# Mutating a minibinder against a Parcubacteria nuclease domain

A phenylalanine on a loop was the landmark of this site, with several side chains of the starting binder gathered around its ring. The target was a Phage-Barnase-EndoU-ColicinE5/D-RelE-like nuclease 2 domain-containing protein from the Parcubacteria group, and the binder was an 88-residue miniprotein. All structures were computer models, and every binding outcome was predicted from them rather than measured.

Target sequence: MFDNNTHCPYYWIKERFVSPFGTIELTAEREKHIVLFHPEVRGQRKHVNATLAEPEVIRRSRFDPKVFILYRMISQGKYLAVVVKTNHRNFILTAYLTRNIQQS

Starting binder: GRPLFAIELDVPPREAEQVPEIARRARRFFRKHPEVPARVRVDGRRVIVFAYVPPDEVDDVKMDLGASLAANGVSVDDIDLTIRRLPQ

Backbone model:
């Protein structure tokens, strides 16, 4: 049994981060999502903290005004992107590595 | 009217099994946002979004699509997202 709870605690908070939006929460369900689908982010927790606390670029979603993508370079040409949903509570939707943050 | 763009998602061979899911999610994304008329085609390992969008918004559409795919369990790190303006 990989968890100690028989019901699904999607809202269980694993970690909280400081950011320009205030506190941003990482739920157990979103952590599992990141571990499963974005394993390249594993071991990048220091960079997740830095990206949320001091993003180099903030992009607001054109389609959902409560969604923001925060970027910070972690090596040459490679960025960590952290997608945040903001409301009365702010939470991480996902995180991934990318080489593209803007084209104009 | 608005110009037509192709937003191409070039899926690497090791992620080829994701192509149907990427197409499905891209279709869902644009169904939720009818202000951007779009159609999605699959061509081998490429998922191609044909979208009518102002030129100053197309990068935002591409980036929002990428973020939505990532949020919904698509491994996007190695997917190359490119934009091409189409004639007429």
């Amino acid at each position: 049994m990989f968890d100690n709870n028989t019901h699904c605690p999607y809202y269980w908070i694993k970690e909280r981060f400081v950011s320009p939006f205030g506190t941003i929460e990482l739920t157990a369900e979103r952590e599992k999502h990141i571990v499963l689908f974005h394993p390249e982010v594993r071991g990048q927790r220091k960079h997740v903290n830095a990206t949320l606390a001091e993003p180099e670029v903030i992009r607001r979603s054109r389609f959902d005004p409560k969604v923001f993508i925060l970027y910070r370079m972690i090596s040459q040409g490679k960025y960590l992107a952290v997608v945040v949903k903001t409301n009365h509570r702010n939470f991480i939707l996902t995180a991934y590595l990318t080489r593209n943050i803007q084209q104009s | 009217g608005r110009p037509l763009f192709a937003i191409e998602l070039d899926v690497p061979p090791r992620e080829a099994e994701q192509v149907p899911e990427i197409a499905r999610r891209a279709r869902r994304f644009f169904r939720k946002h009818p202000e951007v008329p779009a159609r999605v085609r699959v061509d081998g390992r490429r998922v191609i979004v044909f979208a009518y969008v102002p030129p100053d918004e197309v990068d935002d559409v591409k980036m929002d699509l990428g973020a939505s795919l990532a949020a919904n369990g698509v491994s996007v790190d190695d997917i190359d997202l490119t934009i091409r303006r189409l004639p007429q």

In the starting model, the binder's Phe29, His33, Val36 and Val61 surrounded that ring, the target's Phe63. The binder's second helix ran from the target's Arg59 and Arg62 toward its Tyr96, and the following binder loop lay near the target's Phe37 and Glu40.

A script chose the mutations, all in the binder. Each candidate was built on and compared with the template, meaning the best design so far.

## 1. His33 to Met, Lys62 to Ser

This candidate was predicted to bind more weakly and was set aside. The binder's loop residue His33 had rested against the target's Phe63, which methionine only grazed, and the binder's Val36 and Val61 lost the ring too. Position 62, in the second helix, had no steady contact either way. A loosened grip on Phe63 may have outweighed gains elsewhere, though neither mutation was tested alone.

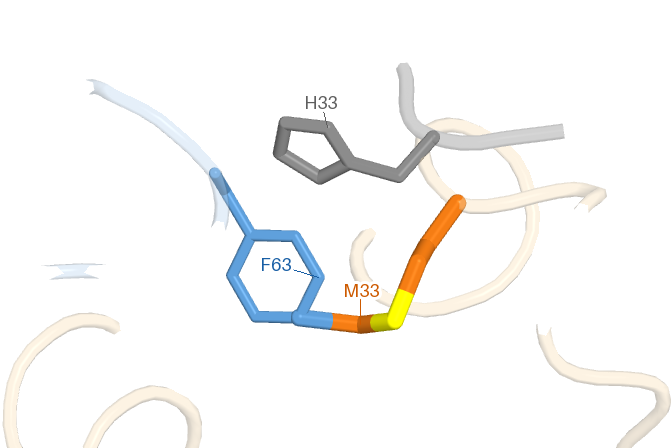
His33 to Met beside the target's Phe63, with the old side chain in gray, the new one in orange and the target in blue. Each close-up shows one of several predicted models, with close polar atoms joined by dashes; the text goes by what most predictions agree on, which may be fewer bonds.

## 2. Asp64 to Tyr, Val76 to Leu

Predicted binding was much weaker. Asp64, in the second helix, had hydrogen bonded to the target's Ser61 and the backbone of its Arg62, while loop residue Val76 leaned on the target's Tyr96. The candidate could not be placed reliably on the target. Trading a small, charged hydrogen-bond acceptor for a bulky ring was a plausible cause, but the leucine may have contributed.

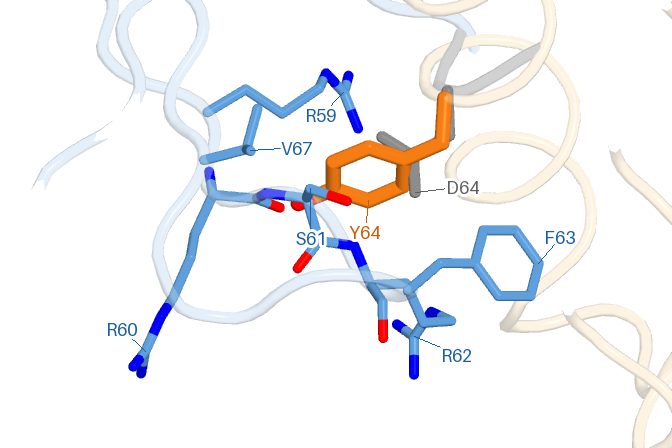
Asp64 to Tyr, overlaid on the template's pose, near the target's Arg59, Ser61, Arg62 and Phe63.

## 3. Asp64 to Gly

On its own, this mutation was predicted to weaken binding greatly. Glycine removed the carboxylate that had engaged the target's Ser61 and Arg62 backbone, and no dependable binding pose emerged. Asp64 therefore appeared to be an anchor, although glycine can also destabilize a helix.

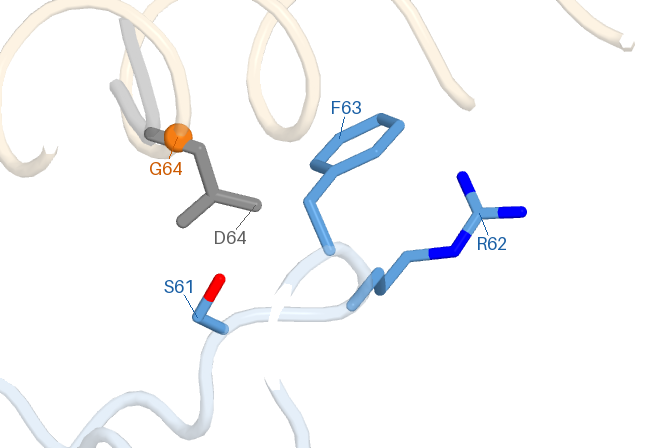
Asp64 to Gly beside the target's Ser61, Arg62 and Phe63.

## 4. Asp64 to Asn, Asp77 to Thr

The pair was predicted to bind more weakly. Asparagine kept the size of Asp64 but not its charge, while threonine removed a negative charge that had sat in a binder loop near the target's Glu40. The pose was again uncertain. This suggested that shape alone was not enough at position 64, with the caveat that position 77 had also changed.

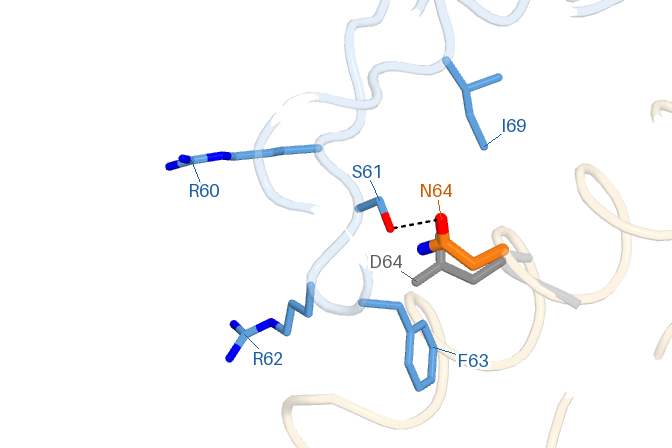
Asp64 to Asn near the target's Ser61, Arg62, Phe63 and Ile69.

## 5. Lys62 to Pro, Val74 to Ala

The models pointed to far weaker binding. Lys62 had made no steady contact, and loop residue Val74 had only brushed the target's His38, so lost contacts hardly explained why the candidate found no reliable pose. Proline lacks a backbone NH and may have distorted the second helix, which carried Asp64.

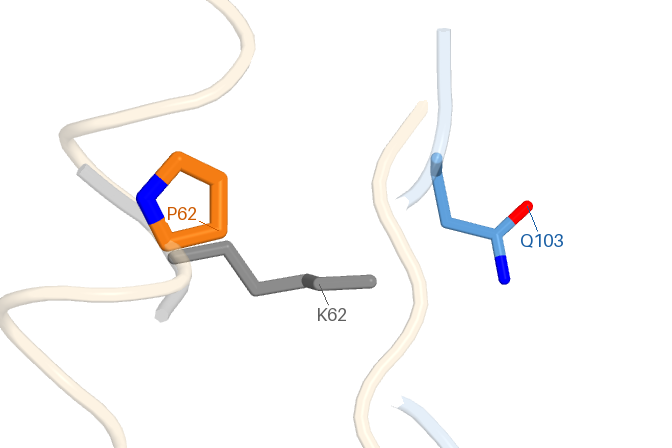
Lys62 to Pro, overlaid on the template's pose, with the target's Gln103.

## 6. Gly73 to Ile, Val74 to Asn

Weaker binding was predicted for these neighboring loop mutations. Gly73 had lightly touched the target's His33 and Phe37, and isoleucine still only skimmed that histidine. Asn74 settled against the target's Phe37 and the second helix gained contacts, but the binder's Val76 left the target's Tyr96. These mixed changes did not clearly explain the result.

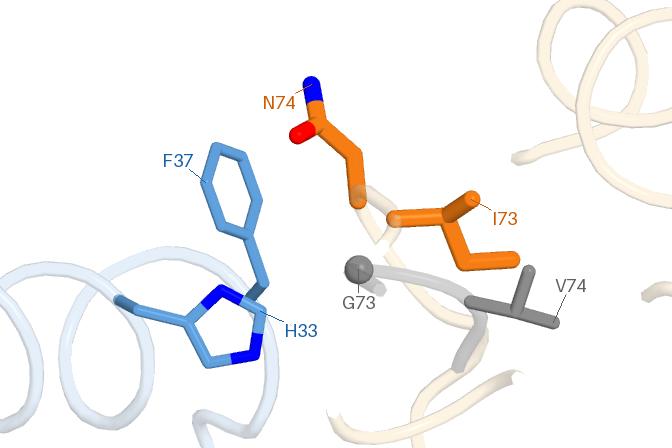
Gly73 to Ile and Val74 to Asn beside the target's His33 and Phe37.

## 7. Val61 to Ala

This candidate was predicted to bind about as tightly as the template, which was retained. Alanine still reached the target's Phe63 from the second helix, and the binder's Asp64 added a hydrogen bond to the backbone of that phenylalanine. A methyl group apparently sufficed here.

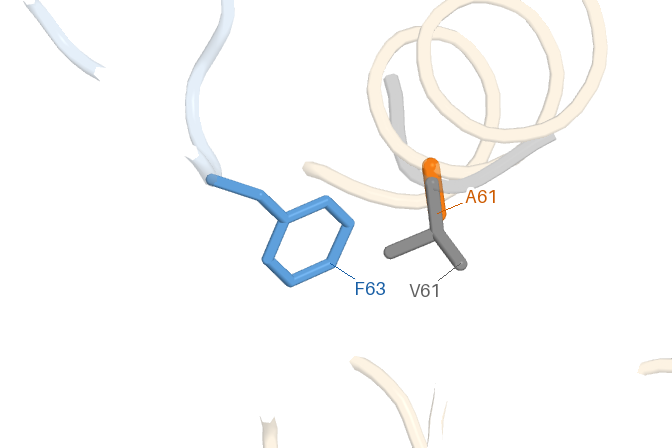
Val61 to Ala next to the target's Phe63.

## 8. Phe29 to Met, Asp64 to His

Together, these were predicted to bind much more weakly. Phe29 had met the target's Phe63 from the first helix, and Asp64 had held the same target loop through hydrogen bonds. No trustworthy pose remained. Histidine is larger than aspartate and lacks its negative charge, which fit the earlier results at position 64, though methionine could have shared the blame.

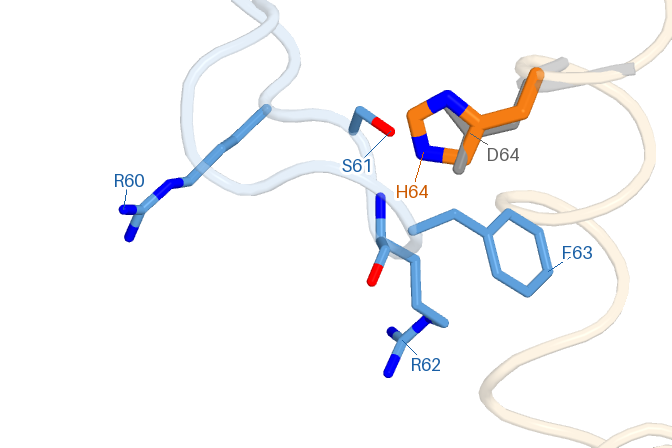
Asp64 to His, overlaid on the template's pose, near the target's Ser61, Arg62 and Phe63.

## 9. Gly73 to Asp

The candidate was predicted to bind much more tightly and became the template. Where glycine had barely reached the target's helical His33 and Phe37, aspartate hydrogen bonded to the histidine and lay against the phenyl ring. The pose shifted: the binder's Lys62 gained a hydrogen bond to the target's Asn100, Met63 exchanged the target's Tyr71 for its Ile69, and Val76 left its Tyr96. The carboxylate probably supplied an anchor that neither glycine nor isoleucine could offer.

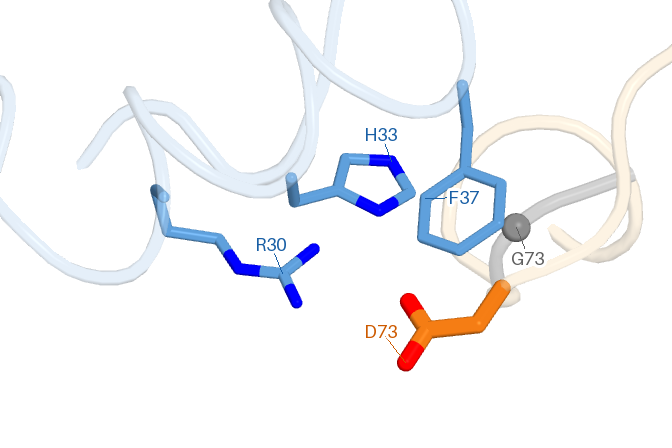
Gly73 to Asp near the target's Arg30, His33 and Phe37.

## 10. Glu57 to Arg, Asp64 to Thr

Binding was predicted to be far weaker than for the new template. Loop residue Glu57 had formed a salt bridge with the target's Arg62, so arginine would bring like charges together. Threonine removed the carboxylate that bonded to the target's Ser61 and nearby backbone. The pose became unreliable, and either mutation could have been responsible.

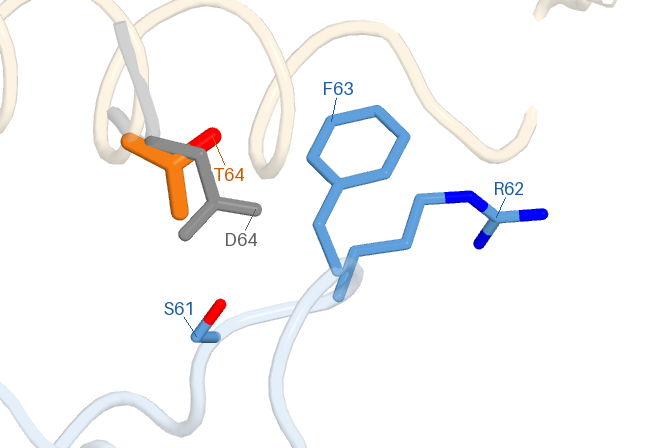
Asp64 to Thr, overlaid on the template's pose, beside the target's Ser61, Arg62 and Phe63.

## 11. Asp73 to Thr, Ile83 to His

A large loss of affinity was predicted. Threonine stayed against the target's Phe37 but gave up the hydrogen bond to its His33, and the second helix lost links to the target's Arg59, Ile69 and Asn100. Touching Phe37 thus seemed insufficient. Position 83 had no steady target contact, but histidine in that strand might have disturbed the binder's fold.

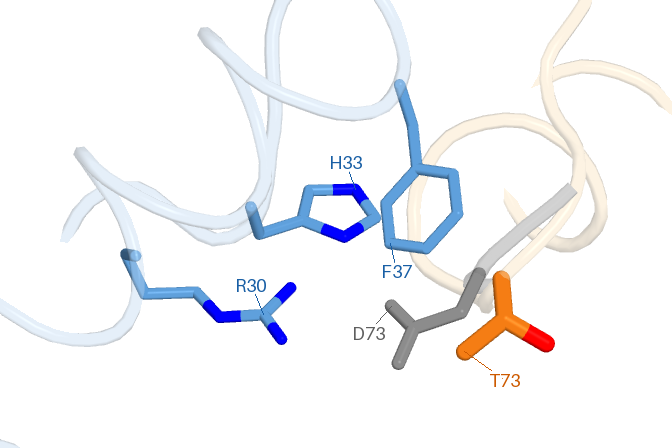
Asp73 to Thr near the target's Arg30, His33 and Phe37.

## 12. Val36 to Leu, Asn72 to Ile

This pair, too, was predicted to bind much more weakly. Both loop positions kept their contacts, with Leu36 on the target's Phe63 and Ile72 just grazing the target's His33. Farther away, the second helix again lost links to the target's Arg59, Ile69 and Asn100. The local contacts did not explain why.

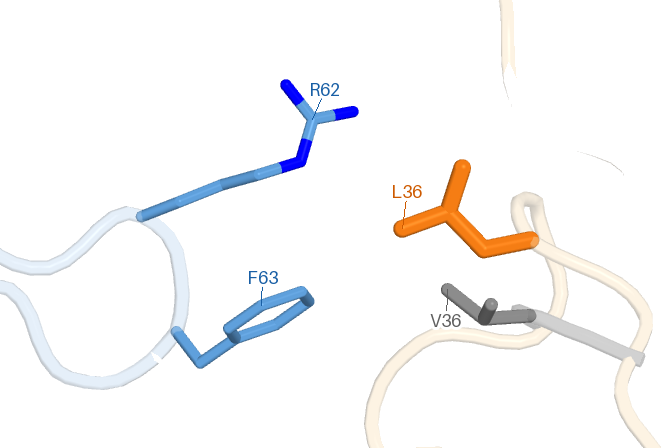
Val36 to Leu beside the target's Arg62 and Phe63.

## 13. Asp60 to Val, Asp77 to Arg

Predicted binding fell sharply. Asp60, in the second helix, had formed salt bridges with the target's Arg59 and Arg62, which valine could not do. Arginine at position 77 might have complemented the target's Glu40, but without a reliable pose this could not be judged. Loss of the Asp60 charge was the likelier cause, though it was not isolated.

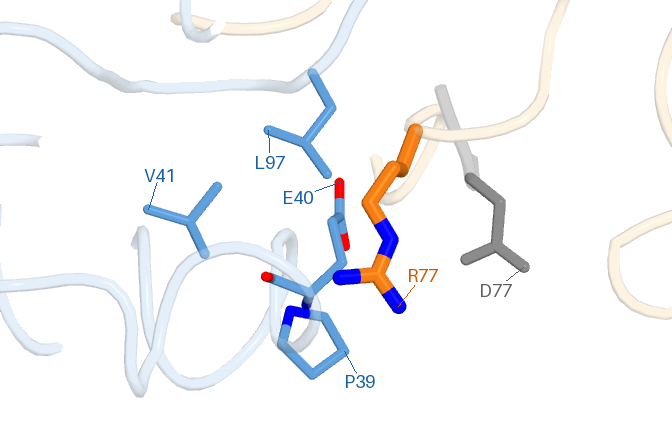
Asp77 to Arg, overlaid on the template's pose, near the target's Glu40 and Leu97.

## 14. Lys32 to His, Asp77 to Glu

Tighter binding was predicted, and both mutations entered the template. Position 32, in the first helix, had no steady contact before or after. Glu77 remained near the like-charged target Glu40, but its longer side chain rested against that residue and Leu97 and formed a salt bridge with the target's Lys78. The binder's Ser75 bonded to the target's Phe37 backbone, and Val76 returned to its Tyr96, while Lys62 released its Asn100. Extra reach may have helped, but the credit belonged to the pair.

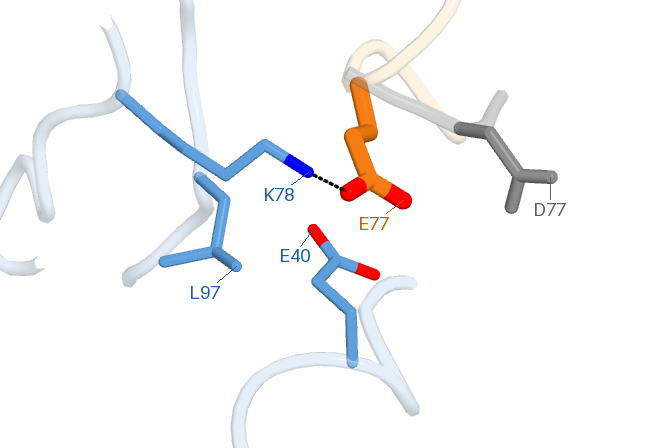
Asp77 to Glu among the target's Glu40, Lys78 and Leu97.

## 15. Glu57 to Asp, Ile83 to Val

Predicted binding was essentially unchanged, so the template stayed. The shorter aspartate preserved the salt bridge to the target's Arg62, and strand position 83 remained without a steady contact. Both conservative substitutions appeared to be tolerated.

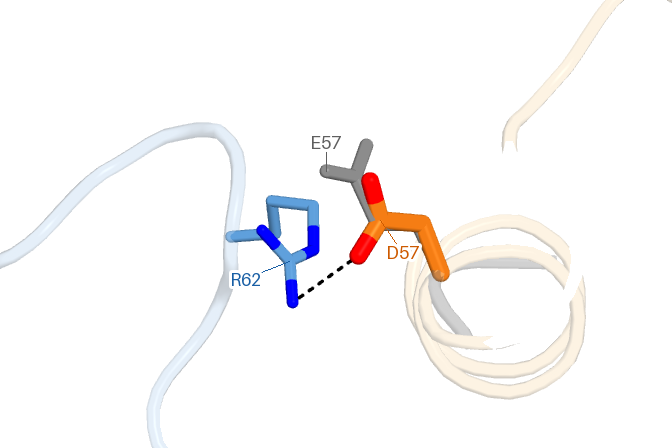
Glu57 to Asp beside the target's Arg62.

## 16. Phe29 to Leu, Glu57 to Gln

This candidate was predicted to bind about as well as the template and was not adopted. Leucine maintained the contact with the target's Phe63, suggesting that position 29 did not need an aromatic ring. Glutamine still lay along the target's Arg62 but lost the salt bridge, which therefore seemed dispensable.

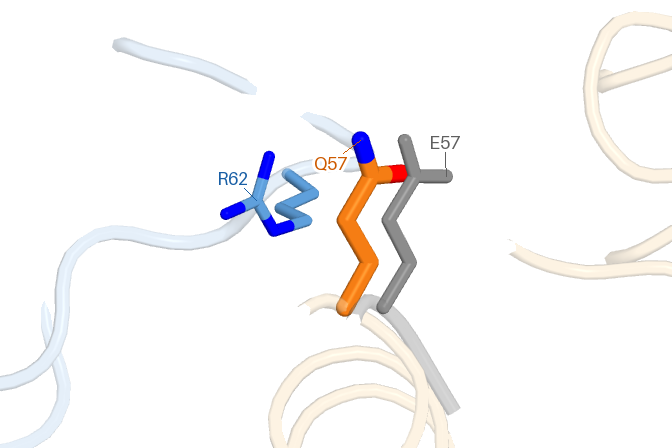
Glu57 to Gln beside the target's Arg62.

## 17. Glu15 to Leu, Gly66 to Phe

The candidate was predicted to bind more tightly, and both mutations were kept. Gly66, in the second helix, had scarcely reached the target's Tyr96, whereas phenylalanine packed against it. Loop position 15 had no steady contact in either form. Filling the space beside Tyr96 was the likely benefit, though Phe66 was not tested alone. Glu77 lost its contacts with the target's Lys78 and Leu97, so the improvement did not seem to need them.

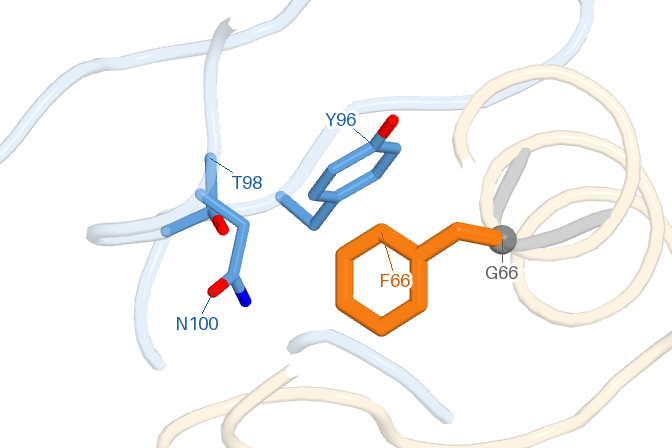
Gly66 to Phe near the target's Tyr96, Thr98 and Asn100.

## What this target wants from a binder

Candidate 17 was the best design overall, carrying Glu15 to Leu, Lys32 to His, Gly66 to Phe, Gly73 to Asp and Asp77 to Glu. Its interface was modeled with confidence, and it was predicted to bind much more tightly than the starting binder.

Final binder: GRPLFAIELDVPPRLAEQVPEIARRARRFFRHHPEVPARVRVDGRRVIVFAYVPPDEVDDVKMDLFASLAANDVSVEDIDLTIRRLPQ

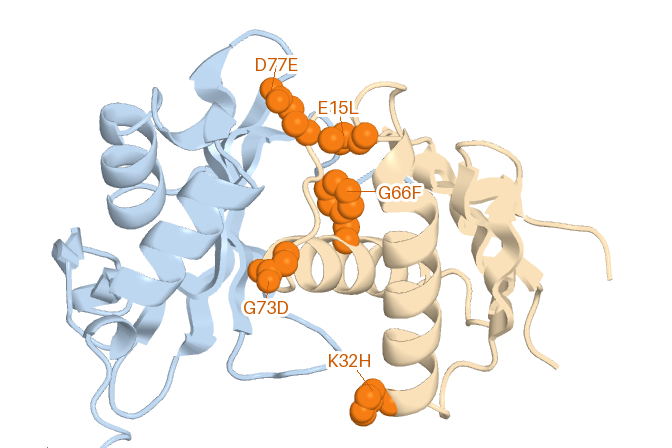
The final complex, with the target in pale blue, the binder in pale orange and side chains that differ from the start as orange spheres.

The predictions favored an aspartate anchor at each end of the site. The binder's Asp64 hydrogen bonded to the target's Ser61 and adjoining backbone and, in the final model, paired with its Arg59. The binder's Asp73 engaged the target's His33 and Phe37. These positions had the firmest evidence, since each was tested by a single mutation.

With less certainty, the predictions favored an acidic residue at binder position 60 facing the target's Arg59 and Arg62, an aromatic ring at 66 against its Tyr96, and glutamate at 77. Around the target's Phe63, they supported keeping the binder's His33 and Val36, while tolerating leucine at 29 and alanine at 61. Position 57 accepted glutamate, aspartate or glutamine. The binder's Ala70 and Ala71 were never varied, but their backbones hydrogen bonded to the target in both the starting and final models.

The predictions argued against replacing either anchor, removing the charge at position 60, or putting proline in the second helix.